The binder covered a stretch of exposed strands and adjoining loops on an AraC-type arabinose-binding/dimerisation domain. This surface offered an open strand edge, a cluster of arginines and a patch of aromatic and aliphatic side chains.

Target sequence: MRWDELRGSREDRPTLMIKKLIRFLGCVVQIHKFAAADREGCFHTHPAWALRVVLWGGYVEETGCGRWRVWFPGRIGIVRPSYEHRIAGLMNGKSSWSLWVRGPKVAPIKLRGY

Starting binder, an 85-residue minibinder: QLLFALGGFVWVLQVDEDGDIGISNVKNWYKYVKSDYNDYKSKLESSKDEPSDEEKKILKALKDALAAAKKIYKEGKKFEKALLQ

In silico complex, binder last:
Amino acid sequence: MRWDELRGSREDRPTLMIKKLIRFLGCVVQIHKFAAADREGCFHTHPAWALRVVLWGGYVEETGCGRWRVWFPGRIGIVRPSYEHRIAGLMNGKSSWSLWVRGPKVAPIKLRGY
Amino acid sequence: QLLFALGGFVWVLQVDEDGDIGISNVKNWYKYVKSDYNDYKSKLESSKDEPSDEEKKILKALKDALAAAKKIYKEGKKFEKALLQ
Repeated sequence: MRWDELRGSREDRPTLMIKKLIRFLGCVVQIHKFAAADREGCFHTHPAWALRVVLWGGYVEETGCGRWRVWFPGRIGIVRPSYEHRIAGLMNGKSSWSLWVRGPKVAPIKLRGY
Repeated sequence: QLLFALGGFVWVLQVDEDGDIGISNVKNWYKYVKSDYNDYKSKLESSKDEPSDEEKKILKALKDALAAAKKIYKEGKKFEKALLQ
């Protein structure tokens, strides 16, 4: 499978791999593979409103305001552009896969601690 | 929190303290979080090293999520029983 984007808070490998599936009315339906946890203290925001749905695996996220949340297959969430987080841990050391429905880009991605 | 039935499953709609919206299948929430908590706990207990501060925070997040999942699971069972009457 060819990935369209690779992103990372790590020097040795990407933490997030993105495949774009469908482009419709300014929205982009994507597959996200979290292949590794983000480094401690490395947070990011998002360029758009998005819907996230965990498909397989699962992860624990740390938000920019210090909250810790568990994501598991079937959990659905709305992501606002200002939502700051990192993937702190992958469940069972395995990749976590999500469906990501990204809206039109309205903000730059802000990085903290990179 | 709001419980509702869809597609033969009980779901919960939640708005957290920050206003973030989430929807979860109540049975899957309990199932996956229980498994993930037990596996992570076993991993840390089998290690000779003391858990890092980050590992402790991850374990606490899983433990808290499991407690919440148990509570919602029990509420979901009551909701489901009420629908069948």

The binder's third strand paired with the target's backbone at Ile76 and Ile78, while binder Asp16, Glu17, Asp18 and Asp20 faced target Arg67, Arg69 and Arg80. Its first helix lay over target Phe72, and its second over target Val60, Trp68 and Val70.

Every structure, gain and loss described here was computed, not measured. Each design made replacements in the baseline, meaning the best binder up to that point, and was compared with it.

## Design 1

With Ile21Leu and Lys57Tyr, predicted binding went down sharply. Binder Ile21 had hydrogen-bonded through its backbone to target Ile78 and also rested against it, while binder Lys57 had lain on target Trp68. The variant could not be placed reliably, so its contacts were unknown. Leucine favors strands less than isoleucine does and may have loosened the pairing.

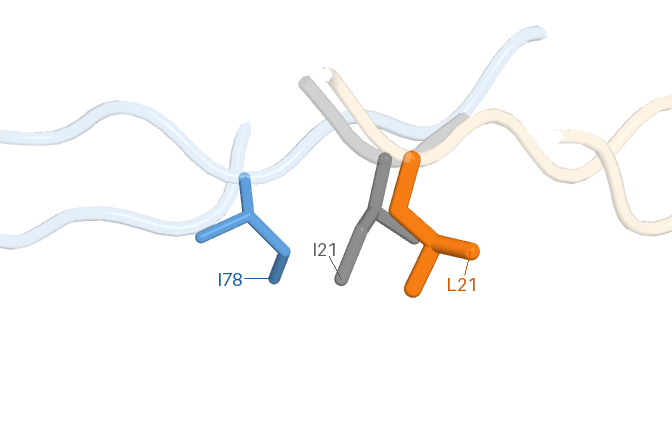
Ile21Leu beside target Ile78, overlaid on the earlier pose, with the old side chain gray, the new one orange and target residues blue. Throughout, dashed lines are the polar contacts of just the one model drawn; a bond that most other predictions lack is treated as absent in the text.

## Design 2

After Ile21Phe and Glu54Lys, the binder showed a large loss in predicted affinity relative to the baseline. No dependable complex emerged. Binder Glu54 had formed a salt bridge with target Arg86, despite lying near the like charge of target Glu40. Lysine could have turned that bridge into repulsion, and phenylalanine may have been too bulky beside target Ile78.

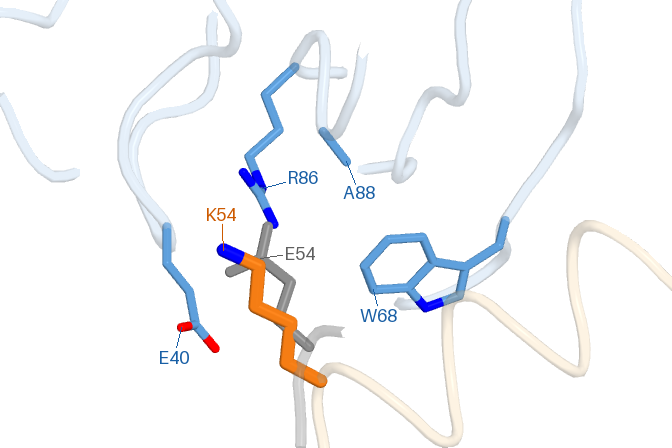
Glu54Lys with target Glu40, Trp68, Arg86 and Ala88.

## Design 3

In a word, the prediction for Asp36Asn with Leu62Gly was worse, and by a wide margin. Binder Asp36 had touched target Met91, and binder Leu62 had nestled among target Val60, Val70 and Met91. The new binding mode was unresolved, but glycine would be expected to leave that hydrophobic patch uncovered and weaken the helix.

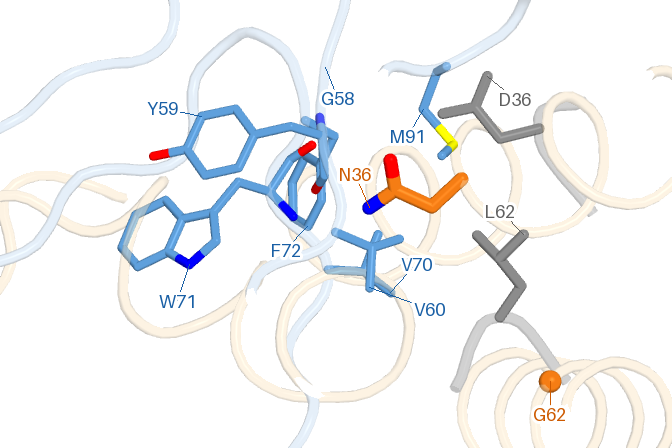
Asp36Asn and Leu62Gly overlaid on the earlier pose, near target Val60, Val70, Phe72 and Met91.

## Design 4

The modelled grip of the Tyr32Phe and Glu54Lys variant was far looser than before. Binder Tyr32 had leaned on target Phe72 and Pro73, and phenylalanine removed only its hydroxyl. Although no trustworthy pose was found, the charge reversal facing target Arg86, shared with design 2, seemed the likelier cause.

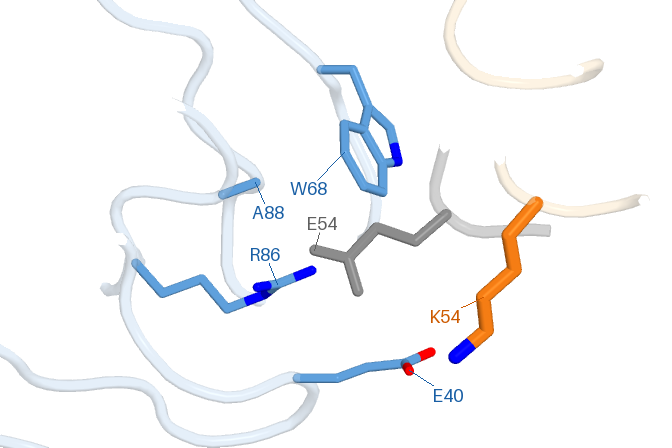
Glu54Lys overlaid on the earlier pose, among target Glu40, Trp68, Arg86 and Ala88.

## Design 5

Applied to this binder, Asp36Glu and Ile58Arg were predicted to be highly detrimental. Binder Ile58 had sat against target Val60 and Trp68, where a long, charged arginine would probably be costly to bury. Glutamate also lengthened the side chain next to target Met91. With the placement uncertain, neither effect could be confirmed.

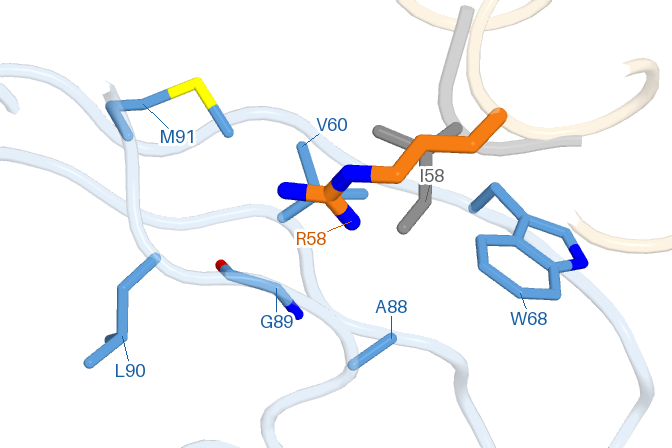
Ile58Arg overlaid on the earlier pose, near target Val60, Trp68, Ala88 and Met91.

## Design 6

For the Trp29Met and Lys57Asn variant, the interface was computed to bind far better. Binder Met29 touched target Phe72 as the tryptophan had, and binder Asn57 took over the lysine's contact with target Trp68. Elsewhere, binder Asp36 gained a hydrogen bond to target Asn92, while binder Glu54 came close to another like charge, target Glu62.

These contacts did not fully explain so large a gain. Flexible methionine may have fitted the phenylalanine ring more easily, and losing a positive charge may have suited this arginine-rich target. Both replacements were carried into the new baseline.

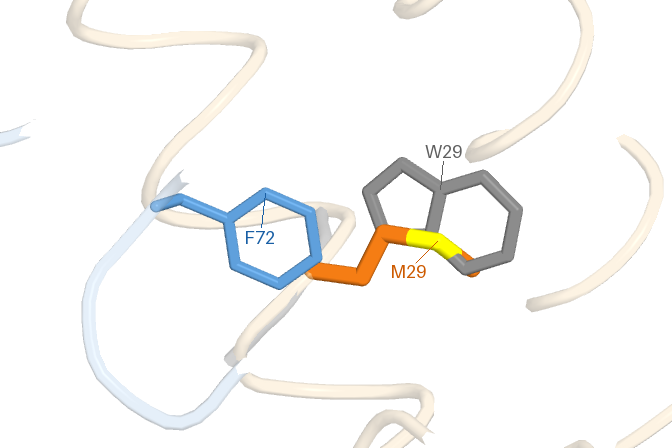
Trp29Met against target Phe72.

## Design 7

Under Asp18Lys and Glu54Ala, computed binding fell steeply. Binder Asp18 had formed salt bridges with target Arg67 and Arg69, so lysine probably brought repulsion to that cluster. Alanine, meanwhile, could not keep the bridge to target Arg86. The variant had no well-defined position on the target.

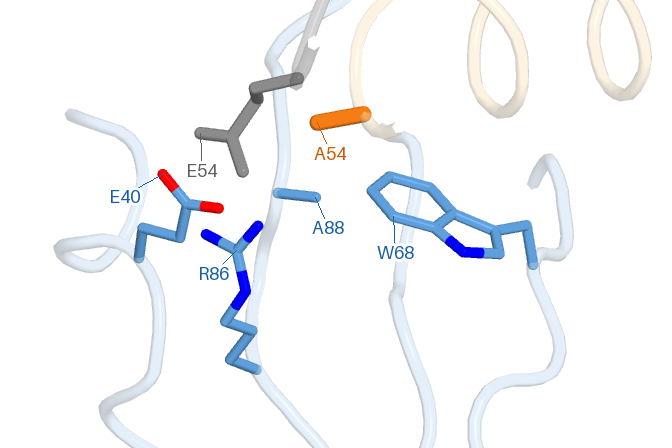
Glu54Ala with target Glu40, Trp68, Arg86 and Ala88.

## Design 8

Met29Arg and Ala65Phe left the binder with much less predicted affinity than the baseline. Binder Met29 had covered target Phe72, and the small binder Ala65 had fitted against target Val70. No convincing complex was obtained. Arginine may have been repelled by nearby target Arg75, and phenylalanine may have wedged the second helix away.

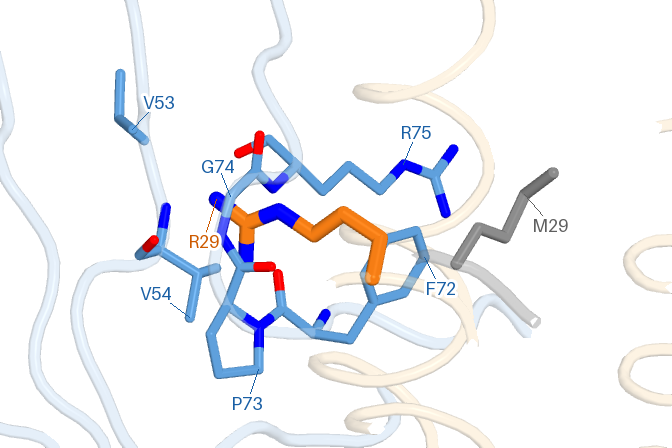
Met29Arg overlaid on the earlier pose, near target Phe72, Pro73, Gly74 and Arg75.

## Design 9

Summed up briefly, Asp18Asn with Glu54Ser was predicted to be much worse. Binder Asn18 lost the aspartate's salt bridges to target Arg67 and Arg69 and touched target Tyr83 instead. Binder Ser54 still reached target Arg86, but through a hydrogen bond in place of a salt bridge. Binder Asp20 also lost touch with target Tyr83, and binder Tyr32 with target Phe72. The result suggested that neutral polar groups were poor substitutes for acids at one or both sites.

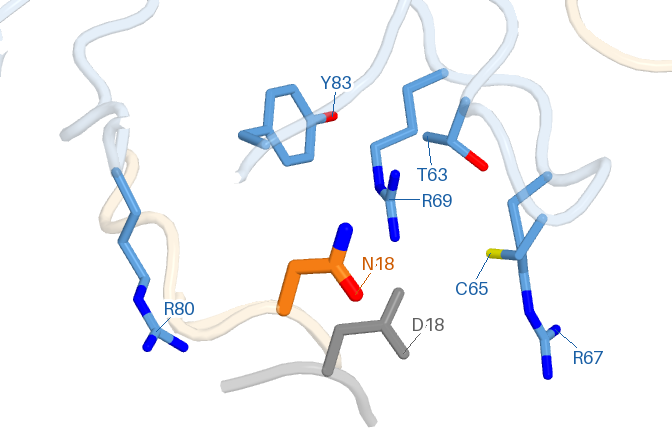
Asp18Asn with target Arg67, Arg69, Arg80 and Tyr83.

## Design 10

With Ile21His and Val33Gln, the expected hold on the target was much weaker than before. Binder Ile21 had paired with the backbone of target Ile78, and binder Val33 had pressed against target Phe72. The new contacts could not be established. Greater polarity may have hurt at either site, and histidine, like leucine and phenylalanine earlier, lacked isoleucine's strand-favoring branch near the backbone.

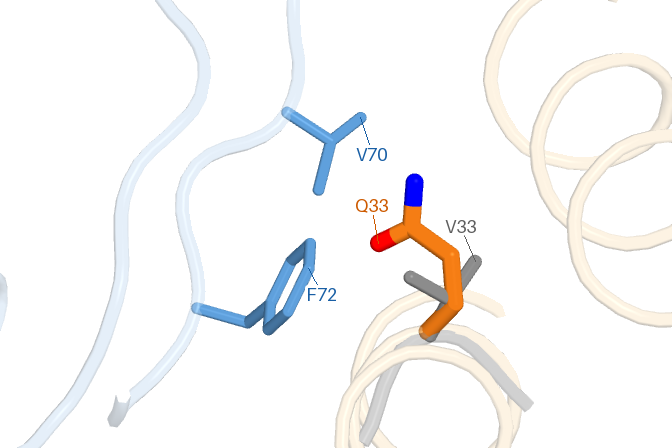
Val33Gln overlaid on the earlier pose, beside target Val70 and Phe72.

## Design 11

Asp20Lys and Glu54Trp were predicted to harm binding severely. Binder Asp20 had bridged target Arg69 and Arg80 and lain against target Tyr83. Lysine reversed its charge, while tryptophan put a bulky, neutral ring in place of the acid facing target Arg86. Losing these attractions plausibly explained why no reliable binding mode remained.

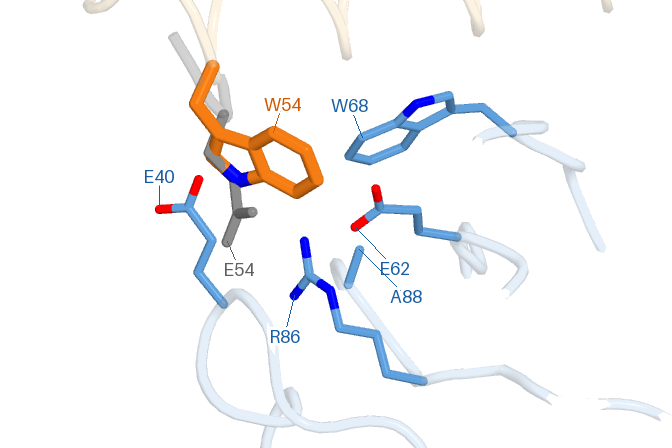
Glu54Trp overlaid on the earlier pose, among target Glu40, Glu62, Trp68 and Arg86.

## Design 12

For Asp36Leu with Ala65Gly, the modelled interface bound far worse. Binder Leu36 kept the contact with target Met91 and added one with target Phe72, but gave up the hydrogen bond to target Asn92. Binder Gly65 no longer met target Val70.

Farther away, binder Asp20 lost its salt bridge to target Arg69, and binder Ile58 lost contact with target Trp68. Binder Asp16 settled against target Arg69, and binder Glu54 moved away from target Glu62. These scattered changes suggested a shift of the whole interface that the extra hydrophobic contact could not offset.

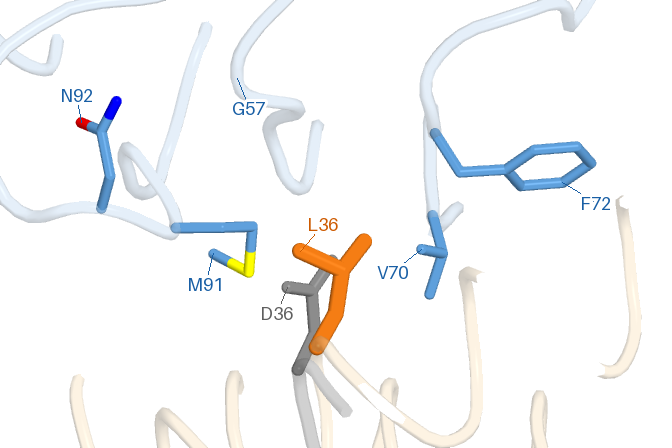
Asp36Leu with target Val70, Phe72, Met91 and Asn92.

## Design 13

When Asp16Gln and Met29Phe were introduced, predicted binding dropped a long way. Binder Asp16 had made a salt bridge with target Arg69, which neutral glutamine could not reproduce. Phenylalanine returned a rigid ring to the site facing target Phe72, perhaps undoing an advantage of methionine. The pose was too uncertain to tell.

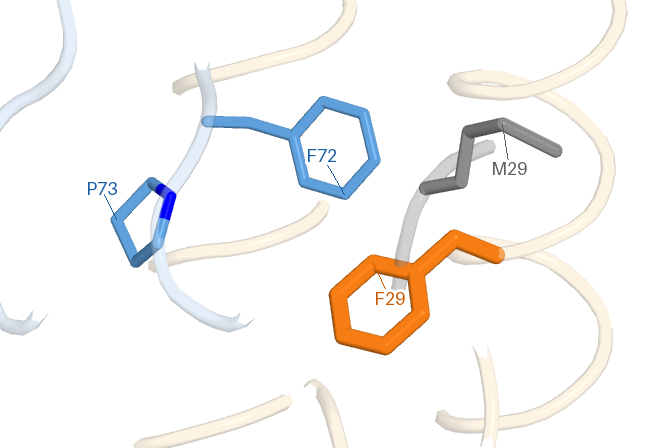
Met29Phe beside target Phe72 and Pro73.

## Design 14

After Ile23Leu and Leu62Met, computed affinity lay far below the baseline's, and the binder found no clear placement. Binder Ile23 had hydrogen-bonded to the backbone of target Ile76, and binder Leu62 had covered target Val60, Val70 and Met91. Both replacements stayed hydrophobic and similar in size, which suggested that exact shape mattered at one or both positions.

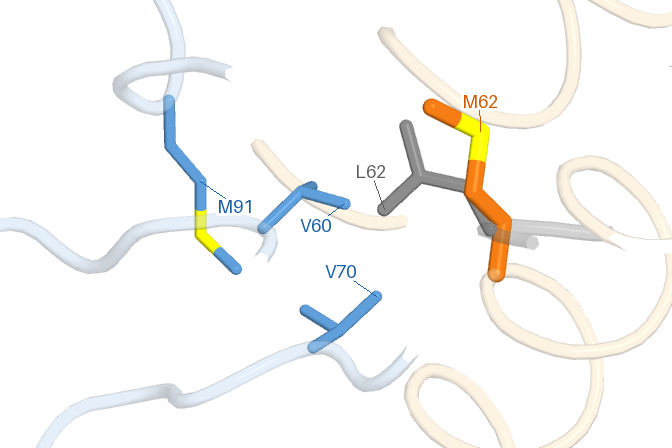
Leu62Met among target Val60, Val70 and Met91.

## Design 15

The short verdict on Tyr32Met with Glu54Asn was a far worse prediction. Methionine removed the binder ring that had rested on target Phe72 and Pro73, and asparagine removed the charge facing target Arg86. No credible complex was available to inspect. As in the earlier designs altering binder Glu54, relief from the neighboring target glutamates brought no net benefit.

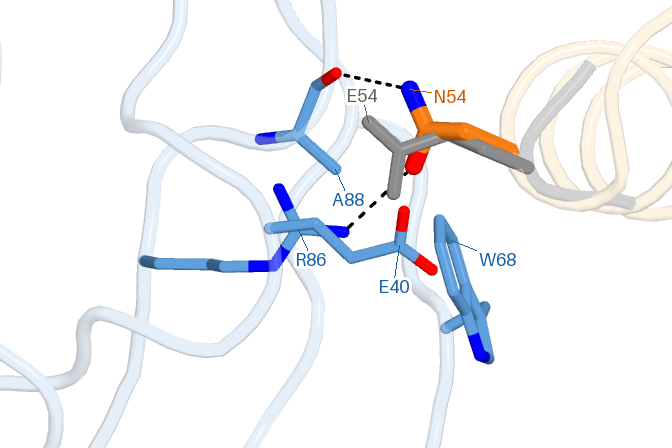
Glu54Asn with target Glu40, Trp68, Arg86 and Ala88.

## Design 16

The Asn57Lys and Ala65Glu variant was modelled to grip the target much more loosely than before. Lysine restored the binder's original residue beside target Trp68, while glutamate placed a larger, charged group against hydrophobic target Val70. Its contacts were undetermined. Because of the accompanying glutamate, the reversal could not show how much binder Asn57 had contributed in design 6.

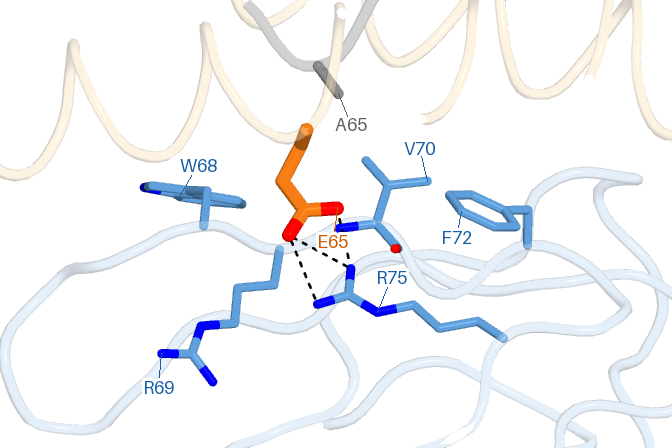
Ala65Glu overlaid on the earlier pose, near target Trp68, Arg69, Val70 and Phe72.

## Design 17

Applied to the baseline, Gly22Ser and Asn28Phe were predicted to be beneficial for binding. Binder Gly22 had only grazed target Ile76 and Gly77, whereas Ser22 hydrogen-bonded to target Arg75. Binder Asn28 had made no lasting contact, and Phe28 just brushed target Pro73 and Gly74. Binder Asn25 gained a backbone hydrogen bond to target Gly74, although binder Tyr32 lost contact with target Phe72.

Serine may have steadied the strand and helped extend its pairing, but its share could not be separated from the phenylalanine's. Both replacements were kept.

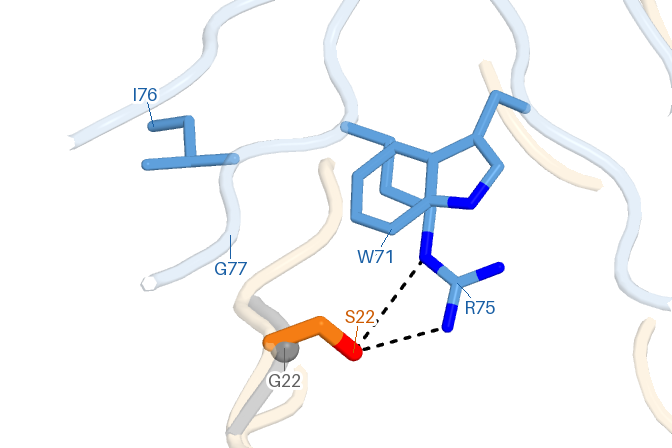
Gly22Ser with target Trp71, Arg75, Ile76 and Gly77.

## The resulting binder

Design 17 was the best overall, carrying Gly22Ser, Asn28Phe, Trp29Met and Lys57Asn. It was predicted to bind far better than the starting binder, with a confidently modelled interface.

Final sequence: QLLFALGGFVWVLQVDEDGDISISNVKFMYKYVKSDYNDYKSKLESSKDEPSDEEKNILKALKDALAAAKKIYKEGKKFEKALLQ

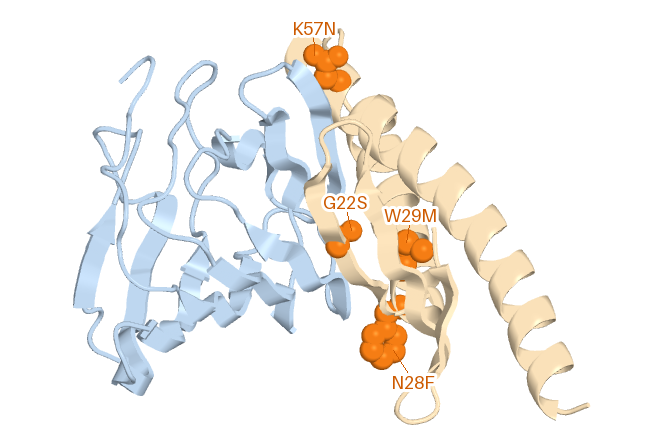
The whole final complex, with the target pale blue, the binder pale orange and side chains that differ from the start as orange spheres.

## What the target wanted

Because replacements always came in pairs, preferences at single positions remained inferences. The predictions favored a binder strand whose Ile21, Ile23 and Asn25 paired with the backbone of target Ile78, Ile76 and Gly74, with a small polar Ser22 reaching target Arg75. They also favored acids at binder positions 16, 18 and 20, alongside the untested Glu17, facing target Arg67, Arg69 and Arg80, and binder Glu54 facing target Arg86.

On the first helix, the favored arrangement was flexible Met29 and compact Val33 against target Phe72, Tyr32 against target Pro73, and Asp36 hydrogen-bonded to target Asn92, with Phe28 at the margin. On the second, it was neutral Asn57 and small Ala61 beside target Trp68, with Ile58, Leu62 and small Ala65 covering the patch formed by target Val60, Trp68, Val70 and Met91.

The predictions argued against neutralizing or reversing the acids, substituting the strand isoleucines, and putting charge, extra bulk or glycine at the second helix's hydrophobic contacts.